Minibinder variants against a Triticeae GDSL esterase/lipase

The site on this GDSL esterase/lipase from Triticeae poses a mixed chemical problem. A strand offers backbone groups that need hydrogen-bond partners, while the neighbouring helices and loops present aliphatic and aromatic side chains interspersed with polar and charged ones. A 64-residue minibinder has to complement these surfaces with one small fold. All structures and effects described here come from computation, not measurement.

Target sequence: MGARKLAIVNVGLIGCMPPPYRYECDQSLNDNATSFDAALKPLMAGLASKMSGLSYSIGDFYGFTTAVFANPSNYGLVNTRDSCSEWGYPDWTYCYNPDAYWFWDPEFMTDRAAKLTAAAFYYGPPQFTFPITFKALLEKK

Starting binder sequence: DDDDDDVLIIIPRLYPIGDGRFRLRVIIIRITDDGISKEVEDEEVDPDDLESELPFEEILATLS

This is the structural model for those sequences.
């Protein structure tokens, strides 16, 4: 028998990824993310009904990034719009404090952002996971 | 009991690539008694196919 505990993270605010679209998030892209994310609950419920003993948790990355980007200072962040690492010919430039940035580059979050996300899915608050937290999932017998 | 503690973590990432198309990158992390492994799957997808493009057939094969 393979894995019996399945954690899946939904897709976040892809329309808010840094440059070239610096000034406003692209809502059409965020709507594509919500379409993807809307399929996860029925998919996971279906998978659990077919596989005896499977437990799961969905991490709401869309909801968490929405909360973080709305109030970054609540999470100790200063910048949720720009990349910390940028190519600016002839060389790379880096932000002064990556721990105050959400994005390392257009594809990757900073180590700080990843830790905040993991804490939200593991410790809560409970609105960022469904039906149980990652902690409850991992501790399940 | 031997497999009950195996954990599979799935992190889909969706990247726009122009023309209304996306790159879907799925990071698959398996945690077992032997350690942690990571696999990455990439494919180009249309927005209308997003929910069907998750690699659940591969996930099911791994779970079984």
């Amino acid at each position: 028998m393979g894995a019996r505990k399945l954690a899946i993270v939904n897709v976040g605010l892809i329309g808010c990824m840094p440059p070239p679209y610096r000034y406003e998030c692209d809502q059409s892209l965020n709507d594509n993310a919500t379409s993807f994310d809307a399929a996860l609950k029925p998919l996971m419920a279906g998978l659990a009904s077919k596989m005896s003993g499977l437990s799961y948790s969905i991490g709401d990355f869309y909801g968490f990034t929405t909360a973080v980007f709305a109030n970054p200072s609540n999470y100790g962040l200063v910048n949720t719009r720009d990349s910390c690492s940028e190519w600016g010919y002839p060389d790379w430039t880096y932000c002064y404090n990556p721990d105050a940035y959400w994005f390392w580059d257009p594809e990757f979050m900073t180590d700080r952002a990843a830790k905040l996300t993991a804490a939200a899915f593991y410790y809560g608050p409970p609105q960022f996971t469904f039906p149980i937290t990652f902690k409850a999932l991992l501790e399940k017998k | 009991d031997d497999d009950d503690d195996d954990v599979l973590i799935i992190i889909p990432r969706l990247y726009p690539i122009g023309d209304g198309r996306f790159r879907l990158r799925v990071i698959i992390i398996r945690i077992t008694d032997d350690g942690i492994s990571k696999e990455v799957e990439d494919e180009e997808v249309d927005p209308d196919d997003l929910e069907s493009e998750l690699p659940f057939e591969e996930i099911l094969a791994t779970l079984s």

Each variant is made from the baseline, meaning the best design up to that point. Target residues are labelled as such, and all other residues and all edits belong to the binder.

1. V7F changes a valine in the first strand that rests against target K5 and L138. According to the prediction, the variant binds no differently from the baseline, and V7 stays. The phenylalanine keeps both contacts and also reaches target A7 and L137, so covering more surface here appears to add little.

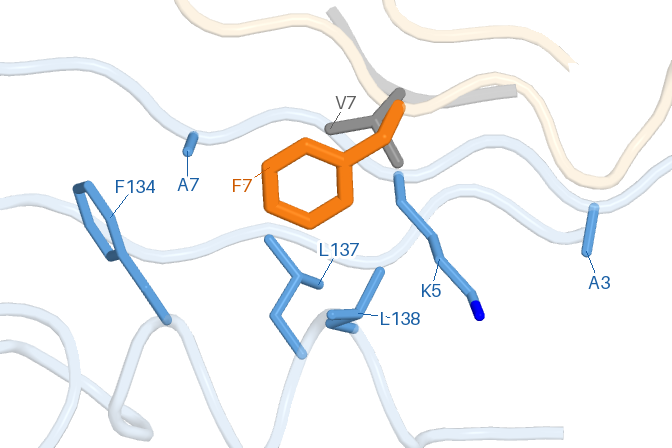
V7F near target K5, A7, L137 and L138, with the old side chain in gray, the new one in orange and target residues in blue. Throughout, dashed lines are the polar contacts of just the one model drawn; a bond that most other predictions lack is treated as absent in the text.

2. L54Y replaces a leucine in the second helix that contacts target F36. Predicted affinity (L54Y): no departure from the baseline, which keeps L54. The tyrosine lies against target I8, F36 and L40. The cost of bringing a hydroxyl into this nonpolar patch may offset the wider contact.

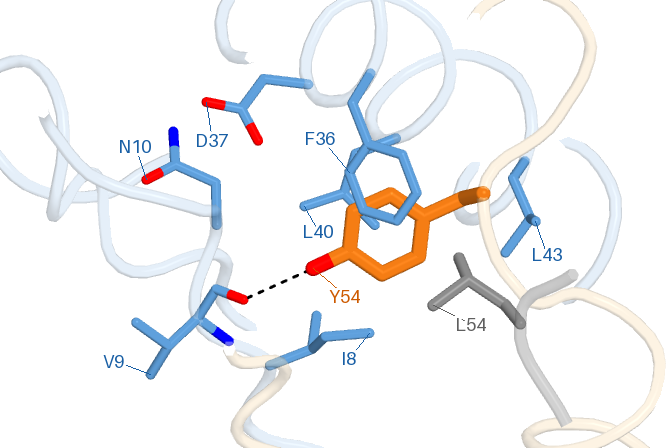
L54Y near target I8, F36, L40 and L43, with the old binder overlaid on the new pose.

3. P12Q and L60T are made together. P12, in the first strand, touches target V9, V11 and F36, while L60, in the second helix, touches target L47 and M51. With these edits, the modelled association seems to hold, and neither is kept. Q12 hydrogen-bonds to the backbone of target V9 and still meets target F36, whereas T60 has no lasting contact. A gain and a loss could be cancelling, or both edits could matter little.

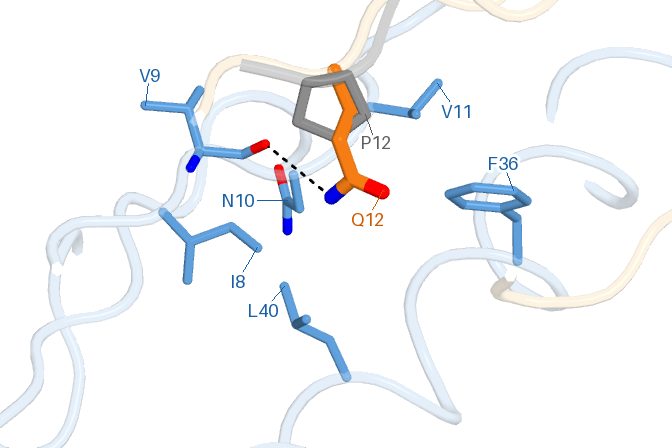
P12Q beside target I8, V9, V11 and F36.

4. Y15F removes the hydroxyl from a first-strand ring that lies on target M17 and E107, and P47A replaces a first-helix proline that grazes target N32. For this variant, the predicted affinity improves, and both edits enter the baseline. Each new residue keeps its predecessor's partners. Elsewhere, R13 gains a hydrogen bond to the backbone of target E107, and E51 meets target S35. A small change in seating may be responsible, but this variant cannot assign it to either edit.

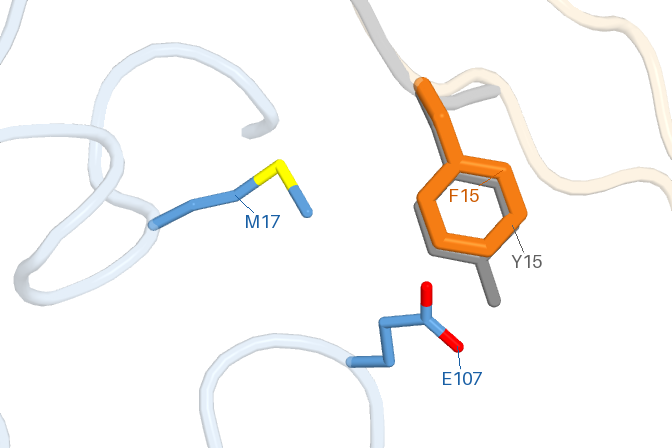
Y15F with target M17 and E107.

5. P12F puts an aromatic residue in place of the strand proline that contacts target V9, V11 and F36. The computed outcome for engagement of the target is an improvement, and F12 is carried forward. It sits against target I8 and F36 and forms a backbone hydrogen bond with target V9. Around target F36, P55 comes into contact as L14 and F56 withdraw. Unlike proline, phenylalanine has a backbone NH for strand pairing, and the benefit probably depends on combining that with a large ring that fills the space between the target's strand and helix.

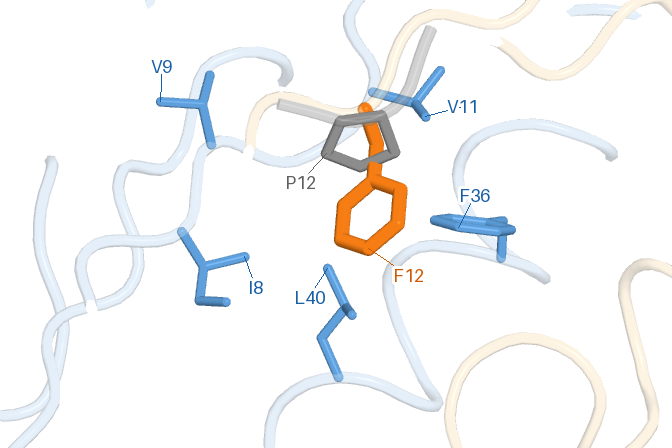
P12F among target I8, V9, V11, F36 and L40.

6. L14M alters a first-strand leucine lying on target V11 and I14, and P55A alters a second-helix proline next to target F36. The prediction has this variant binding about as well as the baseline, so both edits are dropped. M14 retains the leucine's partners and extends to target F36, which A55 also touches. Methionine, being flexible and nonpolar, seems an adequate substitute for leucine.

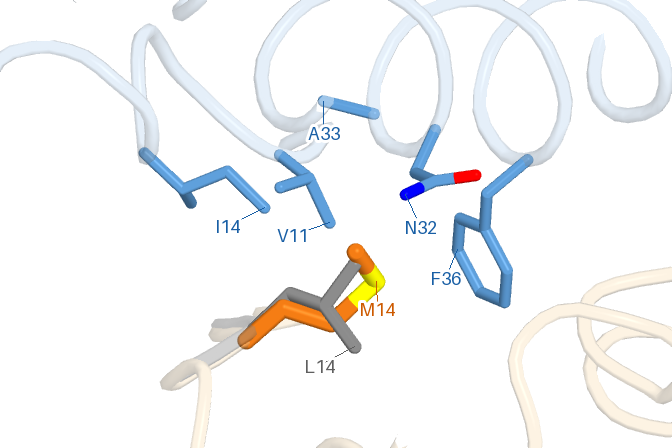
L14M near target V11, I14 and F36.

7. L24N exchanges a second-strand leucine in contact with target F36 for an amide of similar size. Predicted affinity (L24N): a large decline from the baseline, so L24 stays. N24 makes no stable contact with the target, and other residues shift: F15 leaves target M17, P16 moves from target L29 to target M17, and F22 leaves target N32. The leucine likely both covers the target's aromatic ring and helps position the binder's sheet, roles for which a polar side chain is poorly suited.

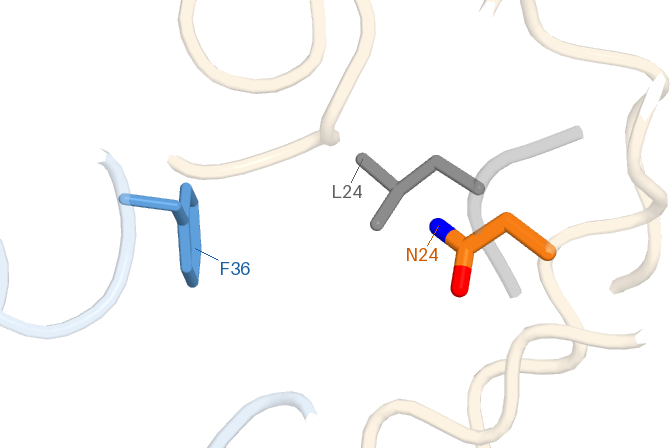
L24N and target F36.

8. A61Q lengthens a second-helix residue that has no persistent contact with the target. With A61Q, the computed association seems to hold, and the baseline keeps alanine. The glutamine also stays clear of the target, which probably explains the tolerance, although nearby I59 picks up target L43.

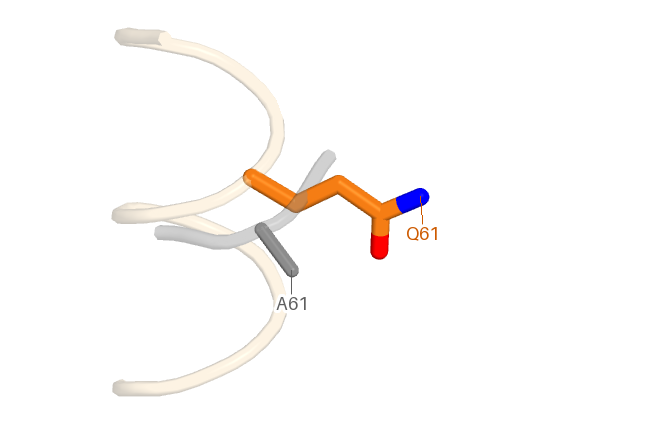
A61Q, with no target residue near enough to be drawn.

9. F15Y restores the hydroxyl to the ring that touches target M17 and E107. For this variant, the predicted affinity holds steady, and F15 remains. Tyrosine has the same partners, so the hydroxyl appears unimportant. This points toward P47A as the source of the gain in variant 4, though only tentatively, since position 12 has changed in between.

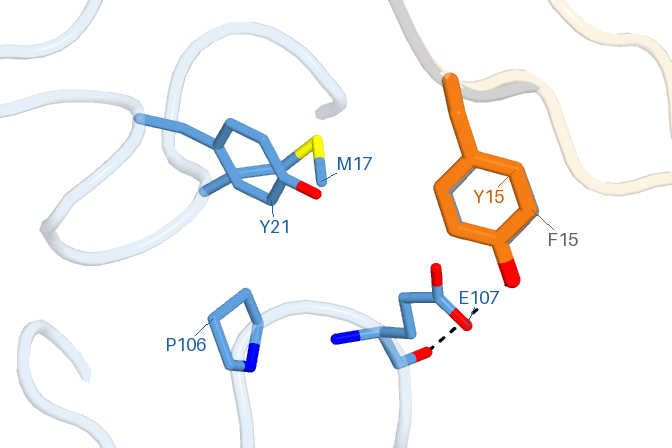
F15Y near target M17, Y21, P106 and E107.

10. I9H and L14F both fall in the first strand, where I9 lightly brushes target A7 and L14 lies on target V11 and I14. The modelled outcome for engagement of the target is a large loss, and the pair is discarded. H9 contacts target A7 and F134 and hydrogen-bonds to target Y122. F14 keeps target I14 but loses target V11, while P16 leaves target L29 and F22 leaves target I14. A rigid ring may fit poorly at position 14, although partly burying a polar histidine could also contribute.

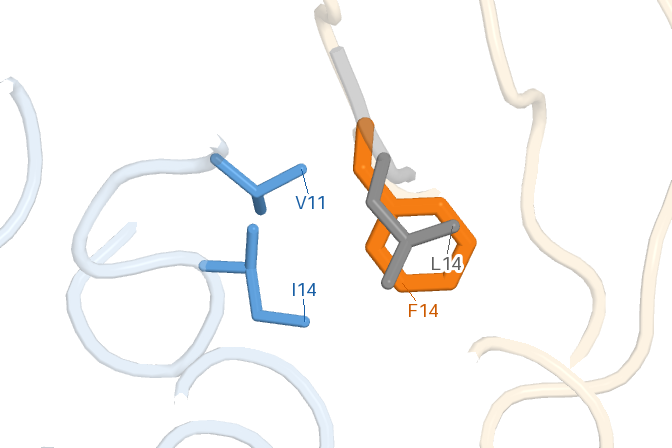
L14F with target V11 and I14.

11. E51L removes the charge from a first-helix residue that only skims target S35. According to the prediction, the variant binds much as the baseline does, and E51 is retained. Leucine makes the same marginal contact, suggesting that there is little nonpolar surface within its reach.

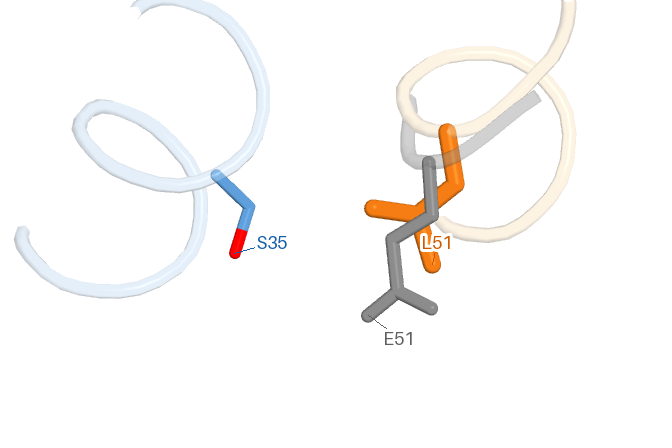
E51L beside target S35.

12. L14N places a polar amide where the strand leucine meets target V11 and I14. Expected affinity (L14N): a steep decline from the baseline, which keeps L14. The asparagine touches target I14 but not target V11. I10 loses target L6, and P16 again trades target L29 for target M17, as in variants 7 and 10. Leucine and methionine both reach target V11 while phenylalanine and asparagine do not, so this position seems to need a suitable shape as well as hydrophobicity.

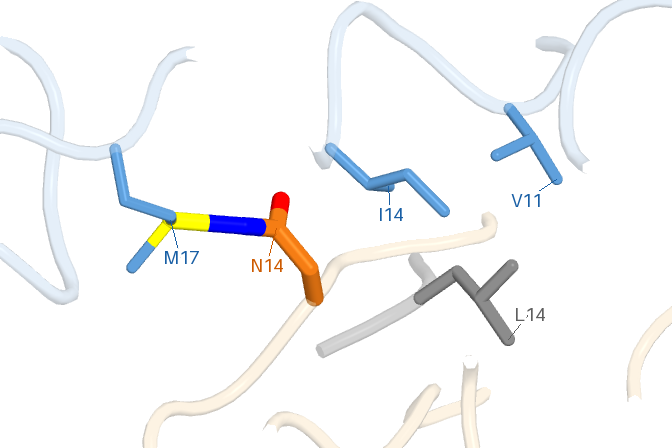
L14N near target V11, I14 and M17.

13. E43Q neutralizes a third-strand glutamate that has no regular partner on the target. With E43Q, the predicted association seems to improve, and the edit joins the baseline. Q43 likewise makes no lasting contact, and the only other difference is that P16 loses its contact with target Y21. The contacts do not explain this gain.

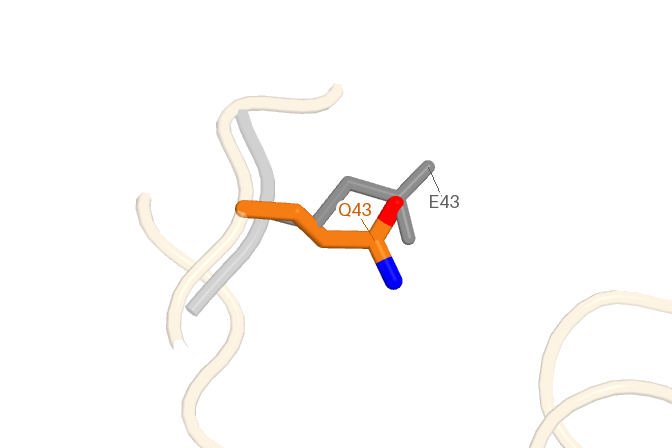
E43Q, with no target residue within drawing distance.

14. D6E lengthens a loop residue whose backbone hydrogen-bonds to that of target K5, and V7F enlarges its neighbour, which touches target K5 and L138. For this variant, the computed affinity holds steady, and neither edit is adopted. E6 adds a backbone hydrogen bond with target A3, and F7 again reaches target A7 and L137. Extra pairing at this end of the strand may be too exposed to water to count for much.

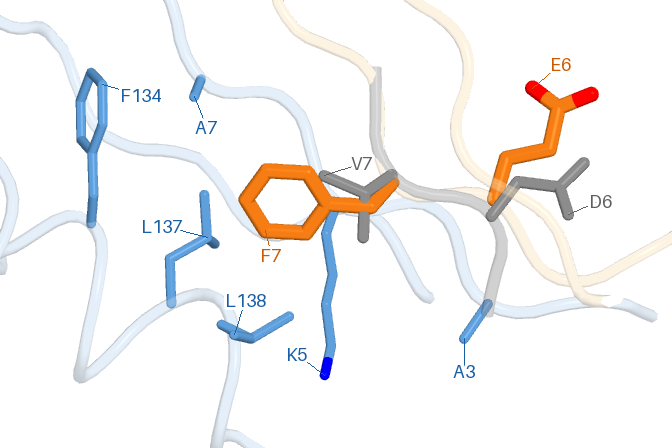
V7F and D6E near target A3, K5, A7, L137 and L138.

15. D6E is now paired with L60R. D6 bonds to the backbone of target K5, and L60, in the second helix, only grazes target L47 in this baseline. The predicted outcome for engagement of the target is no change, so the baseline stands. E6 keeps the backbone bond and touches target A3, R60 brushes target L43, and F56 gains target F36, A39 and L40. Position 60 is probably peripheral enough to leave a charge in solvent.

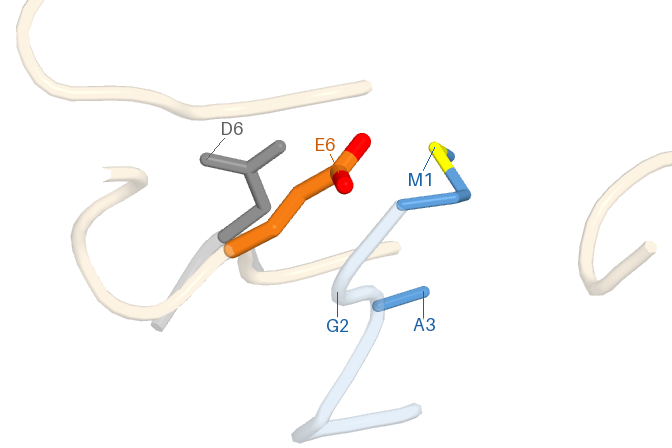
D6E beside target M1, G2 and A3.

16. D6E is combined with E51G, changing the loop residue paired with target K5 and the helix residue that skims target S35. According to the prediction, the variant binds no differently from the baseline, and it is set aside. E6 forms a salt bridge with target R4 and pairs with the backbone of target A3 and K5, while G51 makes faint contact with target S35 and A39. An exposed salt bridge often does little more than repay the cost of desolvating its charges, which may be the case here.

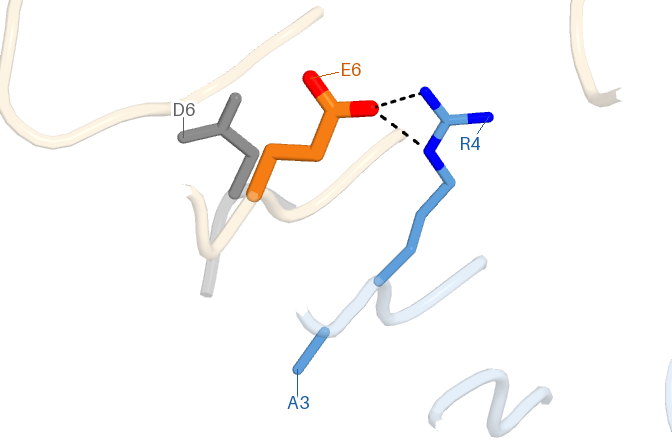
D6E with target A3 and R4.

17. F12L substitutes a smaller, aliphatic side chain at the strand position that contacts target I8 and F36 and pairs with target V9. Predicted affinity (F12L): a decline from the baseline, so F12 stays. Leucine keeps the same partners and the same backbone hydrogen bond. The difference therefore seems to lie in the ring, which may fill the space more completely or interact favorably with the ring of target F36.

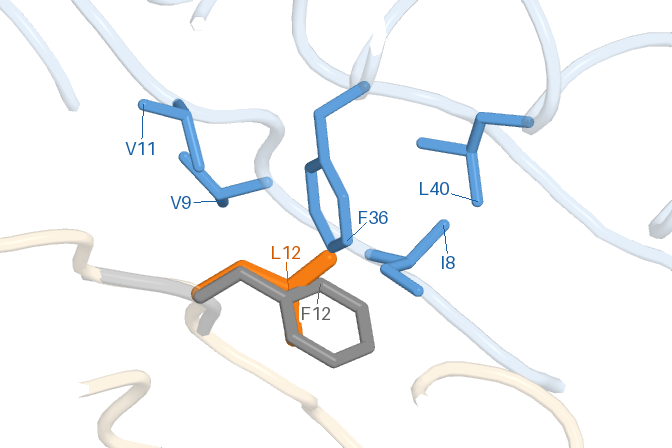
F12L among target I8, V9, V11, F36 and L40.

18. V7F is made alone on the current baseline, where the valine still rests on target K5 and L138. With V7F, the modelled association seems to hold, and the valine is kept. The ring adds target A7 and L137, as in variants 1 and 14. The agreement across backgrounds suggests that valine already supplies what this position needs.

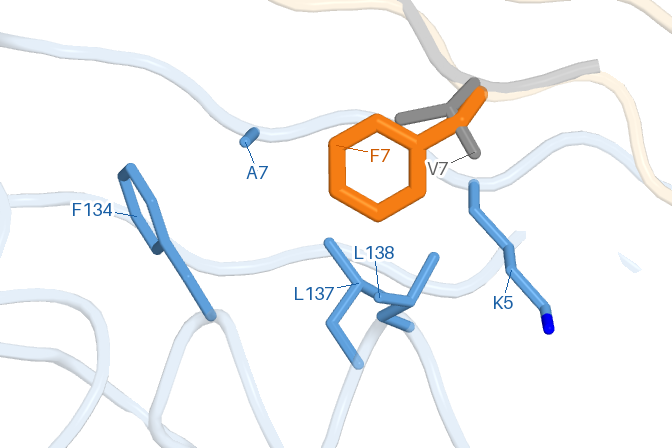
V7F near target K5, A7, F134, L137 and L138.

19. L8V shortens a first-strand residue that touches target L6 and forms backbone hydrogen bonds with target K5 and A7. For this variant, the expected affinity holds steady, and L8 remains. Valine preserves all of these interactions, plausibly because it suits a strand and the hydrogen bonds do not depend on side-chain length.

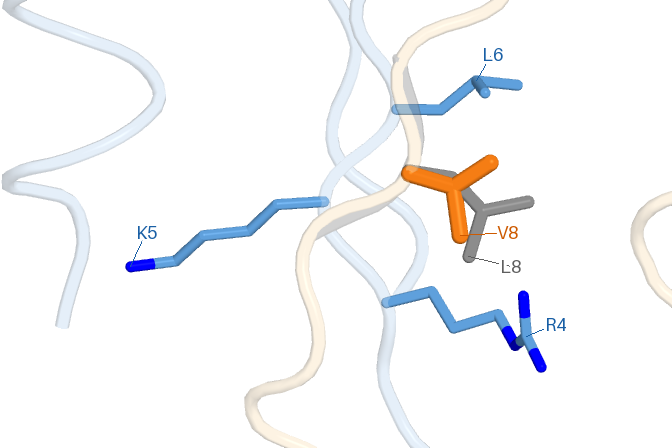
L8V beside target R4, K5 and L6.

The best design overall is variant 13, which carries P12F, Y15F, E43Q and P47A. It is predicted to bind far better than the starting design, and its interface is modelled with confidence.

Final binder sequence: DDDDDDVLIIIFRLFPIGDGRFRLRVIIIRITDDGISKEVEDQEVDADDLESELPFEEILATLS

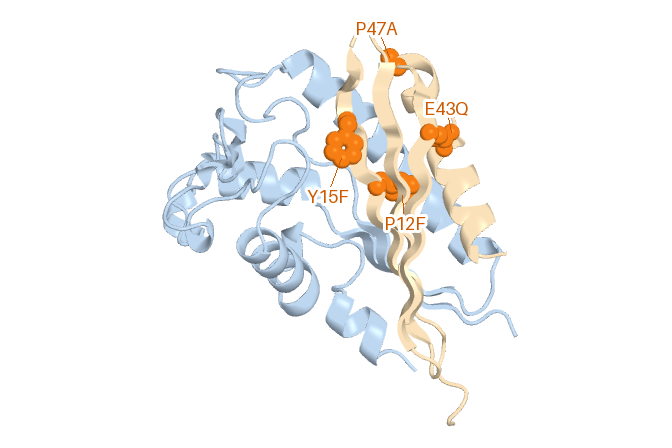
The final complex, with the target in pale blue, the binder in pale orange and the side chains that differ from the start as orange spheres.

The predictions favor a binder that pairs with the target's strand and covers the adjacent hydrophobic surface with well-fitted side chains. Binder positions 6, 8, 10 and 12 supply backbone hydrogen bonds to target K5, A7 and V9. Position 12 fares best with phenylalanine against target I8 and F36, ahead of proline or leucine. Position 14 favors leucine, or apparently methionine, against target V11 and I14, and position 24 favors leucine against target F36. Around this core, position 15 accepts phenylalanine or tyrosine. F22, F56, I59 and L63 add nonpolar contacts and R25 forms a salt bridge with target E107, although no edit tests these residues.

The predictions most strongly disfavor asparagine at position 14 or 24, and histidine at 9 combined with phenylalanine at 14. Extra bulk at 7 or 54 and the edits at 6, 51 and 60 bring no computed benefit, even when they add contacts, while glutamine is favored over glutamate at 43 for reasons the contacts leave open. Above all, the modelled target favors continuous strand pairing, an aromatic ring at position 12 and aliphatic side chains at positions 14 and 24.